# Side-chain swaps in a nanobody against an Aeropyrum DUF371 protein

The target, a DUF371 domain-containing protein from Aeropyrum, had the sequence: MGRWLFFQAWGHPNVRATHRTTFEITSDDYLTPRGDCIIGIRSSVTPRSLPQWFKSIARSPDSIIVVVLCSEGVCDTAVGRGHPGLSLGDGRRMVFRRSSFVGPETVMIGSSKAAADLRRDLIEMLRRGAALRVGMTVVRRSEVEGGGLQPPAAGPHDSDGRAWEALN

The binder, a nanobody, started as: QVQLAESGGGLVQPGGSLRLSCSASGGYFGILAMGWYRQAPGKQRELVASILIIGIRLTNYADSVKGRFTISRDNVEKRVYLEMNNLKPEDTAVYYCNALGFEEEYWGQGTQVTVSS

In silico complex, binder last:
């Protein structure tokens, strides 16, 4: 099955997820309403603690990063790229960006979604303080079967019934 | 709770083709990815191909099978397929279906593929 990293964070009543260019998962144990990019607190993983196999591939210029975000069976997905300049050195904040900006907290650039683009029913679960379960993988673009980056149609057996985004 | 059932294995001549099928029951919801591993006698189990079940169709292949094998999914029928073409004796192994969830990994019982003249 290719390698996946799994970890957990928690929602919080102050999760708003209205930021238009990023979303963030933090190891902090607090969240104020001003943190409108933050969707999870008390994360068990930070950029610094990412395993070396993930960091190695994420620094490839052709890397694709997939993140799956679930709470109480409601799931959303964001897809983006790594970058050779990722230090992955921050010990607190994990940031997923629509832009190409790289800082120590940056895990993904060119993200298909920022906080405002995430499903509102997922965000509602997180506002109730539910667990945020995170799965992440990284692959090289050369490993992707050609033409398969378009969103799938929602299937009758998908529990959330929602279309998924594809890489642009 | 998820149960995986493989089918489609068998004996073929070199250059032949087989199609493996894996059906998931009991909880296809919550599975992130599925794939195929294989194990020849005396060797470690190795990844053959994997496909993302949730979201976009993202596939990954072992180098030894690229261009010959194709993995696909049918989320409606809760199945994953492995189309194996131009089979070689070194493809002889027990092939296992695998499903990855957030907290558990699931395995089928395996199906034998033998490539021999």
């Amino acid at each position: 099955m290719g390698r996946w990293l799994f970890f957990q964070a928690w929602g919080h009543p102050n999760v708003r997820a209205t930021h238009r260019t990023t979303f963030e998962i933090t190891s902090d144990d607090y969240l104020t309403p001003r943190g409108d990019c933050i969707i999870g607190i008390r994360s068990s993983v930070t950029p610094r603690s990412l395993p070396q196999w993930f960091k190695s591939i994420a620094r490839s210029p052709d890397s694709i990063i997939v993140v799956v975000l679930c709470s109480e069976g409601v799931c959303d997905t964001a897809v983006g790229r790594g970058h050779p300049g990722l230090s992955l050195g921050d010990g607190r904040r994990m940031v997923f960006r629509r832009s190409s900006f790289v800082g120590p907290e940056t895990v993904m650039i060119g993200s298909s979604k920022a906080a405002a683009d995430l499903r509102r029913d997922l965000i509602e679960m997180l506002r109730r303080g539910a667990a945020l379960r995170v799965g992440m993988t990284v692959v090289r673009r050369s490993e992707v079967e050609g033409g398969g980056l378009q969103p799938p149609a929602a299937g009758p057996h998908d529990s959330d019934g929602r279309a998924w985004e594809a890489l642009n | 709770q998820v149960q995986l059932a493989e089918s489609g294995g068998g004996l073929v001549q070199p250059g032949g083709s087989l199609r493996l099928s894996c059906s998931a029951s009991g909880g296809y919801f919550g599975i992130l990815a599925m794939g195929w591993y294989r194990q020849a006698p005396g060797k470690q189990r190795e990844l053959v191909a994997s496909i993302l079940i949730i979201g976009i169709r993202l596939t990954n292949y072992a180098d030894s099978v690229k261009g010959r094998f194709t993995i696909s999914r049918d989320n409606v029928e809760k199945r994953v397929y492995l189309e194996m073409n131009n089979l070689k004796p070194e493809d002889t192994a027990v092939y296992y279906c695998n499903a990855l969830g957030f907290e558990e990994e699931y395995w089928g019982q395996g199906t034998q593929v033998t490539v021999s003249s």

In the starting model, the binder's three CDR loops met a largely hydrophobic site formed by target M1 and strand residues including F6, V68, C70 and V79, with R133 and E145 as polar partners. Numbering runs sequentially along each chain, without an antibody scheme. All structures and binding outcomes here were computed, and none was measured.

## G55R + I56P

In CDR2, binder G55 grazed target P152 and I56 lay against target V79. The pair was predicted to be beneficial and became the running best. In a shifted pose, R55 formed a salt bridge with target D158, while P56 touched target V66, V79 and G147. Charge pairing, a stiffer loop or both may have helped.

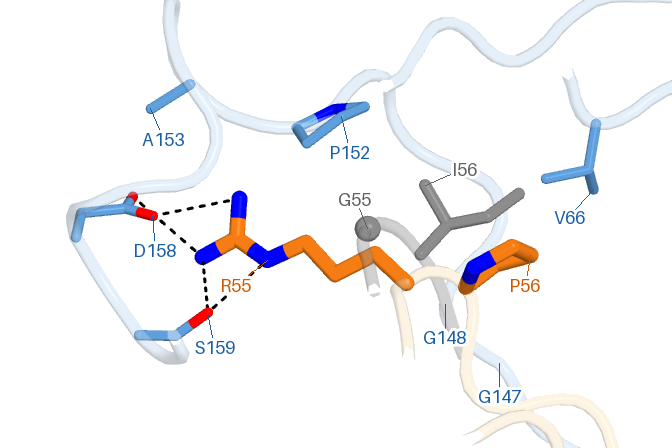
G55R and I56P near target V66, P152 and D158, with old side chains gray, new ones orange and target residues blue. Throughout, dashed lines are the polar contacts of just the one model drawn; the text counts only contacts that most of the models share.

## I54V

Binder I54, also in CDR2, touched target T77 and W164. Valine was predicted to bind better and was kept. It retained target T77 and traded W164 for V68, suggesting that the shorter branch settled more easily against the strands.

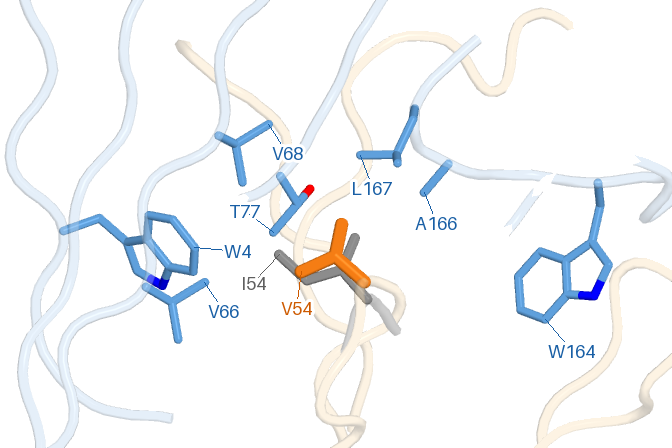
I54V beside target V68, T77 and W164.

## L32E + F102I

Binder L32 in CDR1 contacted target W4, F6 and V68, while F102 in CDR3 covered target F6, V68, C70 and R133 to G135. The swaps were predicted to be strongly deleterious and were dropped. No reliable pose emerged. Burying a carboxylate or losing the broad aromatic ring could each have been responsible.

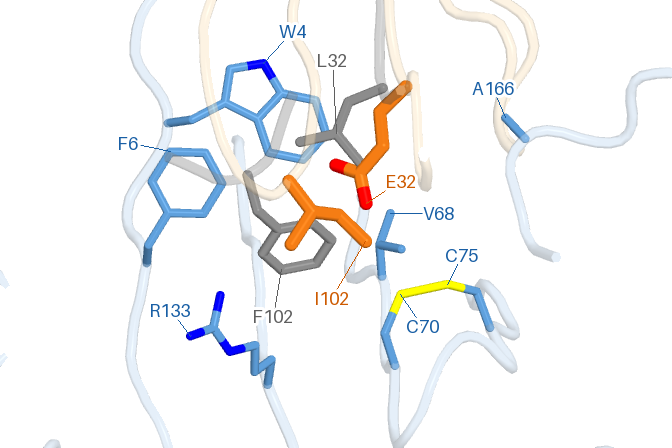
L32E and F102I overlaid on the earlier pose, near target W4, F6 and C70.

## L52H + V54K

In CDR2, binder L52 rested on target M1 and W4, and V54 on target V68 and T77. This variant was predicted to bind far worse, leaving the running best unchanged. It could not be placed with confidence, plausibly because polar groups had entered a hydrophobic patch.

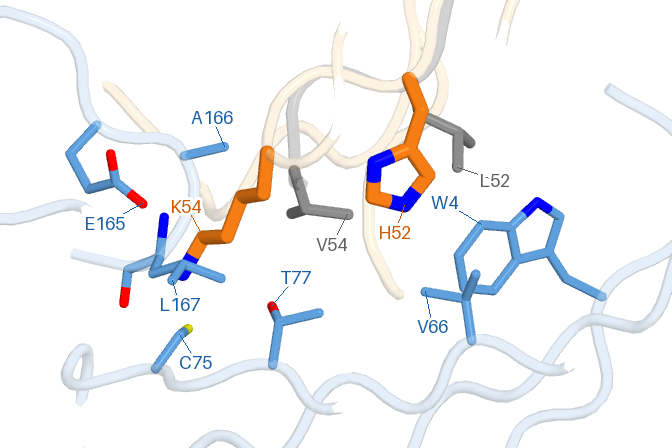
L52H and V54K overlaid on the earlier pose, near target W4, V66 and T77.

## L100I + G101S

In CDR3, binder L100 touched target W4, and G101 only brushed target F6. Together the swaps were predicted to stabilize the complex, and both were carried forward. I100 reached target F6 as well as W4, S101 stayed peripheral, and a shift brought binder A24 and I31 against target W164. Broader hydrophobic contact may explain the gain, though neither swap was isolated.

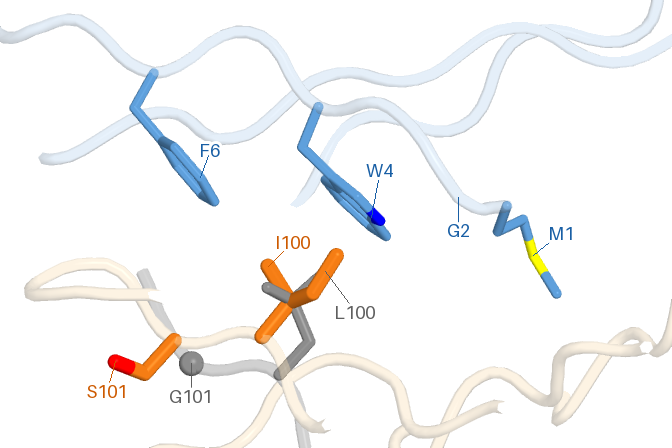
L100I and G101S beside target W4 and F6.

## L52T + F102M

Binder L52 now contacted target M1, W4 and V66, and F102 still spanned target F6, C70 and R133 to G135. The pair was predicted to destabilize the complex and was discarded. M102 kept the ring's partners, but T52 only skimmed target W4, and the pose moved. Threonine may have been too small and polar, although methionine could share the blame.

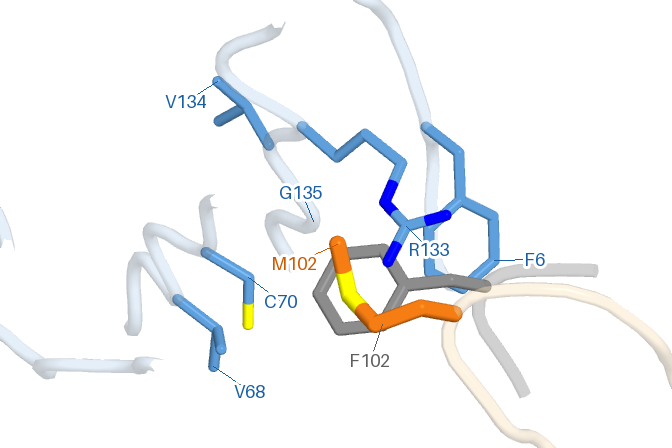
F102M among target F6, C70 and R133.

## L32V

Binder L32 lay against target W4 and F6. Shortening it was predicted to be beneficial, giving a new running best. V32 added target V68 as the pose adjusted, and binder V54 and P56 gained target V68 and V66, respectively. The compact side chain probably let the surfaces nest more closely.

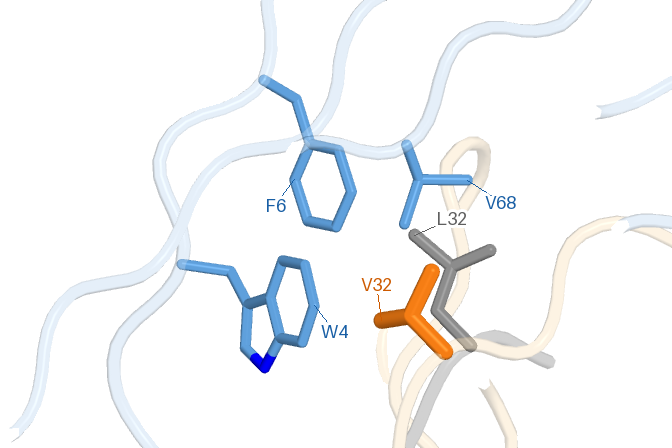
L32V against target W4, F6 and V68.

## F29L + E104G

Binder F29 in CDR1 touched target G73 and L167, whereas E104 in CDR3 had no lasting partner. The variant was predicted to bind better, and both swaps were retained. L29 merely grazed target N168 and G104 made no stable contact, so the contacts did not explain the gain.

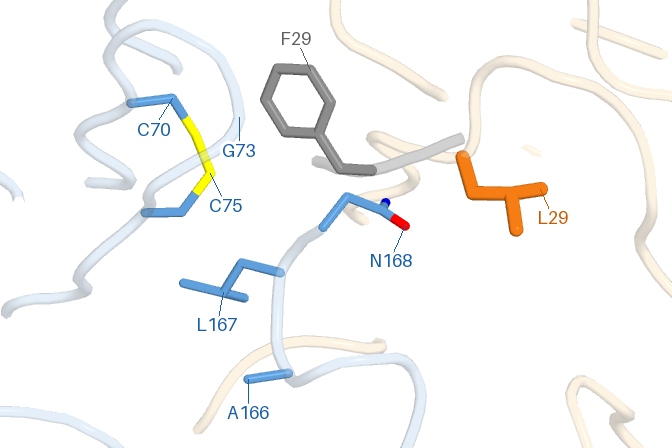
F29L near target G73, L167 and N168.

## Y28F + F102L

Binder Y28 in CDR1 had no persistent contact, while F102 covered its usual patch and made a backbone hydrogen bond to target R133. These swaps were predicted to destabilize the complex severely and were rejected. F28 reached target E165 and A166. L102 kept the hydrogen bond but nestled against only target F6 and C70, and binder E103 lost its salt bridge to target R133. Reduced coverage at 102 seemed the likelier cause, though it was not tested alone.

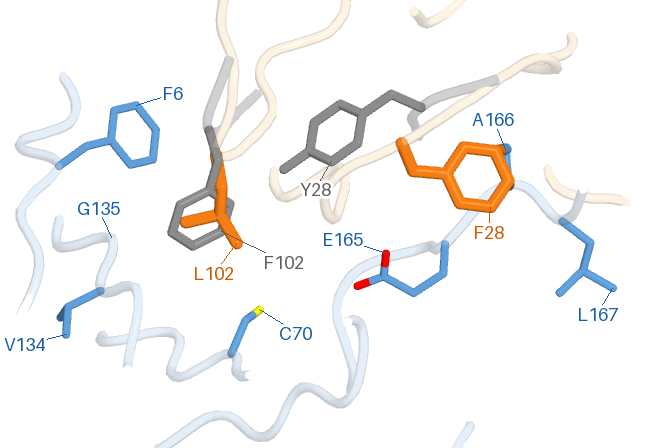
Y28F and F102L near target F6, C70, E165 and A166.

## L58H

Binder L58 in CDR2 sat among target M1, I64, V144 and G146. Histidine was predicted to be highly deleterious, so leucine stayed. The model yielded no dependable pose, suggesting that this nonpolar niche accommodated a polar ring poorly.

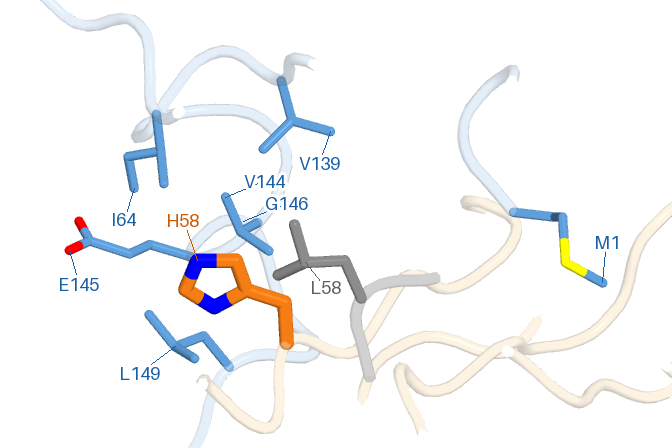
L58H near target M1, I64 and V144.

## V32I

Binder V32 contacted target W4, F6 and V68. Isoleucine was predicted to bind worse and was not adopted. It kept those partners, but the pose shifted, separating binder P56 from target V66 and binder L58 from target I64. The extra carbon apparently disturbed the fit elsewhere.

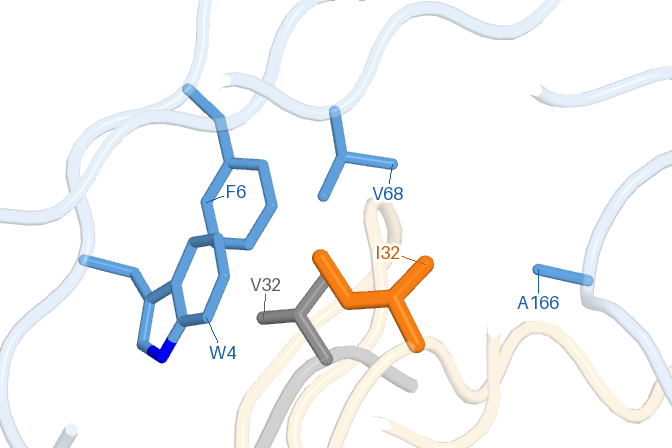
V32I beside target W4, F6 and V68.

## G30S + A33V

In CDR1, binder G30 lightly touched target N168, and A33 brushed target M1 and W4. The pair was predicted to be neutral, and the running best stood. V33 met target W4 more fully, while S30 skimmed target C70, C75 and A163. Both positions seemed to tolerate a little added bulk.

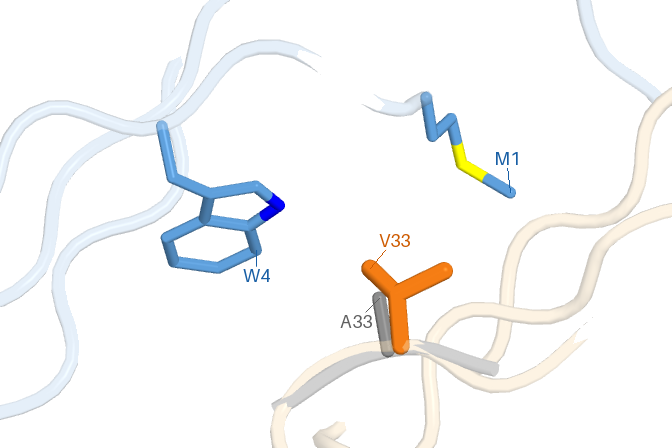
A33V beside target M1 and W4.

## L52I

Binder L52 lay against target M1 and W4. Its isomer was predicted to bind about as well and was not kept. I52 held only target W4, and binder L58 also lost target M1, suggesting that these M1 contacts were dispensable.

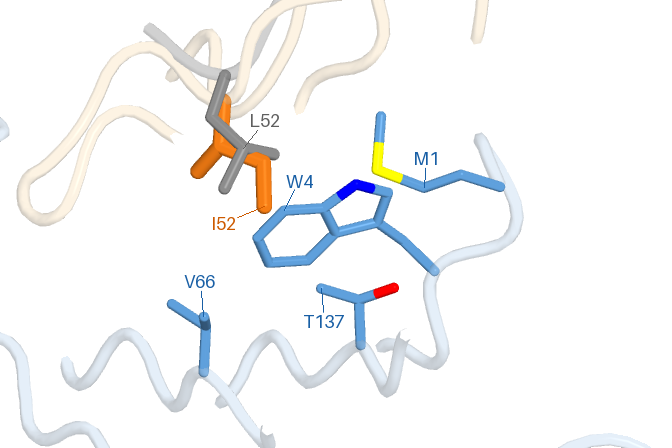
L52I near target M1, W4 and V66.

## L29Q + V32I

Binder L29 grazed target N168, and V32 touched target W4, F6 and V68. The combination was predicted to bind much worse and was set aside. Q29 remained marginal, I32 lost target V68, and the shifted binder L58 lost target M1 and I64. The predicted penalty exceeded that of V32I alone, implicating glutamine in this combination, though its own contacts gave no reason.

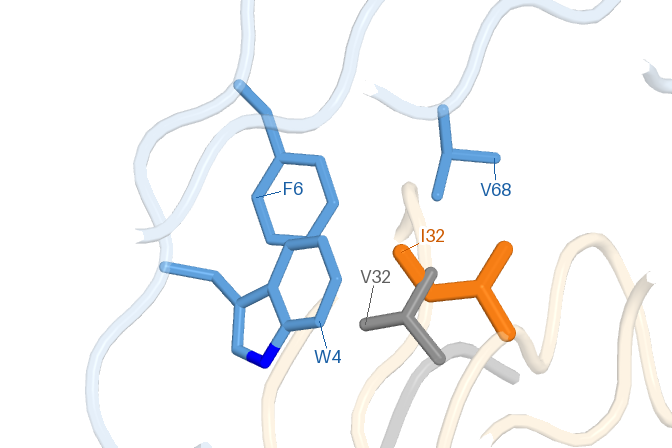
V32I near target W4, F6 and V68.

## S50R + L52F

In CDR2, binder S50 had little contact with target M1, while L52 rested on target M1 and W4. The swaps were predicted to leave the complex about as stable and were not carried forward. R50 hydrogen-bonded to the backbone of target M1, and F52 touched target W4, V66 and T137. Contacts lost by binder L58 and I100 may have offset these additions.

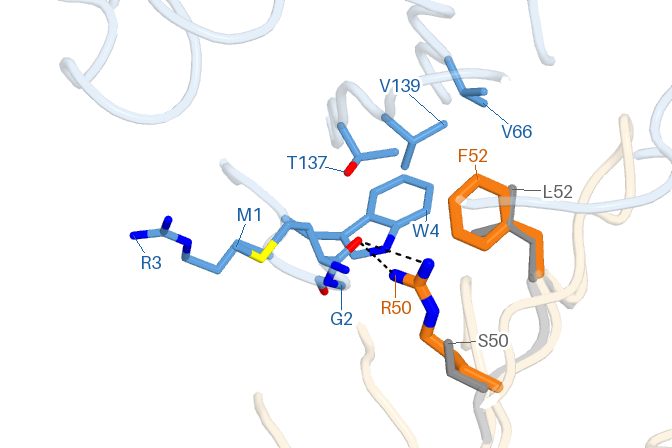
S50R and L52F near target M1, W4, V66 and T137.

## The resulting design and what the target favors

The overall best carried F29L + L32V + I54V + G55R + I56P + L100I + G101S + E104G. It had a confidently modelled interface and was predicted to bind far better than the start.

Its sequence was: QVQLAESGGGLVQPGGSLRLSCSASGGYLGIVAMGWYRQAPGKQRELVASILIVRPRLTNYADSVKGRFTISRDNVEKRVYLEMNNLKPEDTAVYYCNAISFEGEYWGQGTQVTVSS

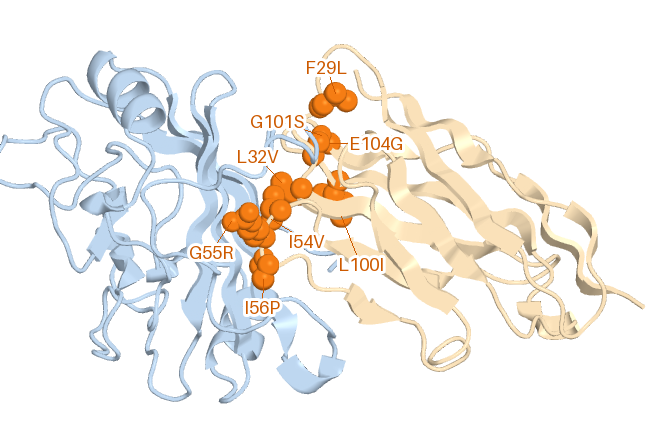
The whole complex, with the target pale blue, the binder pale orange and side chains differing from the start as orange spheres.

The predictions favored closely fitted hydrophobic side chains around target W4, F6 and V68: valine at binder 32 and 54, with isoleucine at 100. Leucine suited binder 58, beside target I64 and V144, while 52 accepted leucine, isoleucine or, alongside R50, phenylalanine. Phenylalanine appeared preferable at binder 102, although it was only replaced in paired swaps. Charge was accommodated where it had a partner, binder R55 with target D158 and binder E103 with target R133, and binder P56 fitted against target V66 and V79.

The predictions disfavored anything larger than valine at binder 32, histidine at 58, and the pairs that put polar groups at 32, 52 or 54 or removed the ring at 102.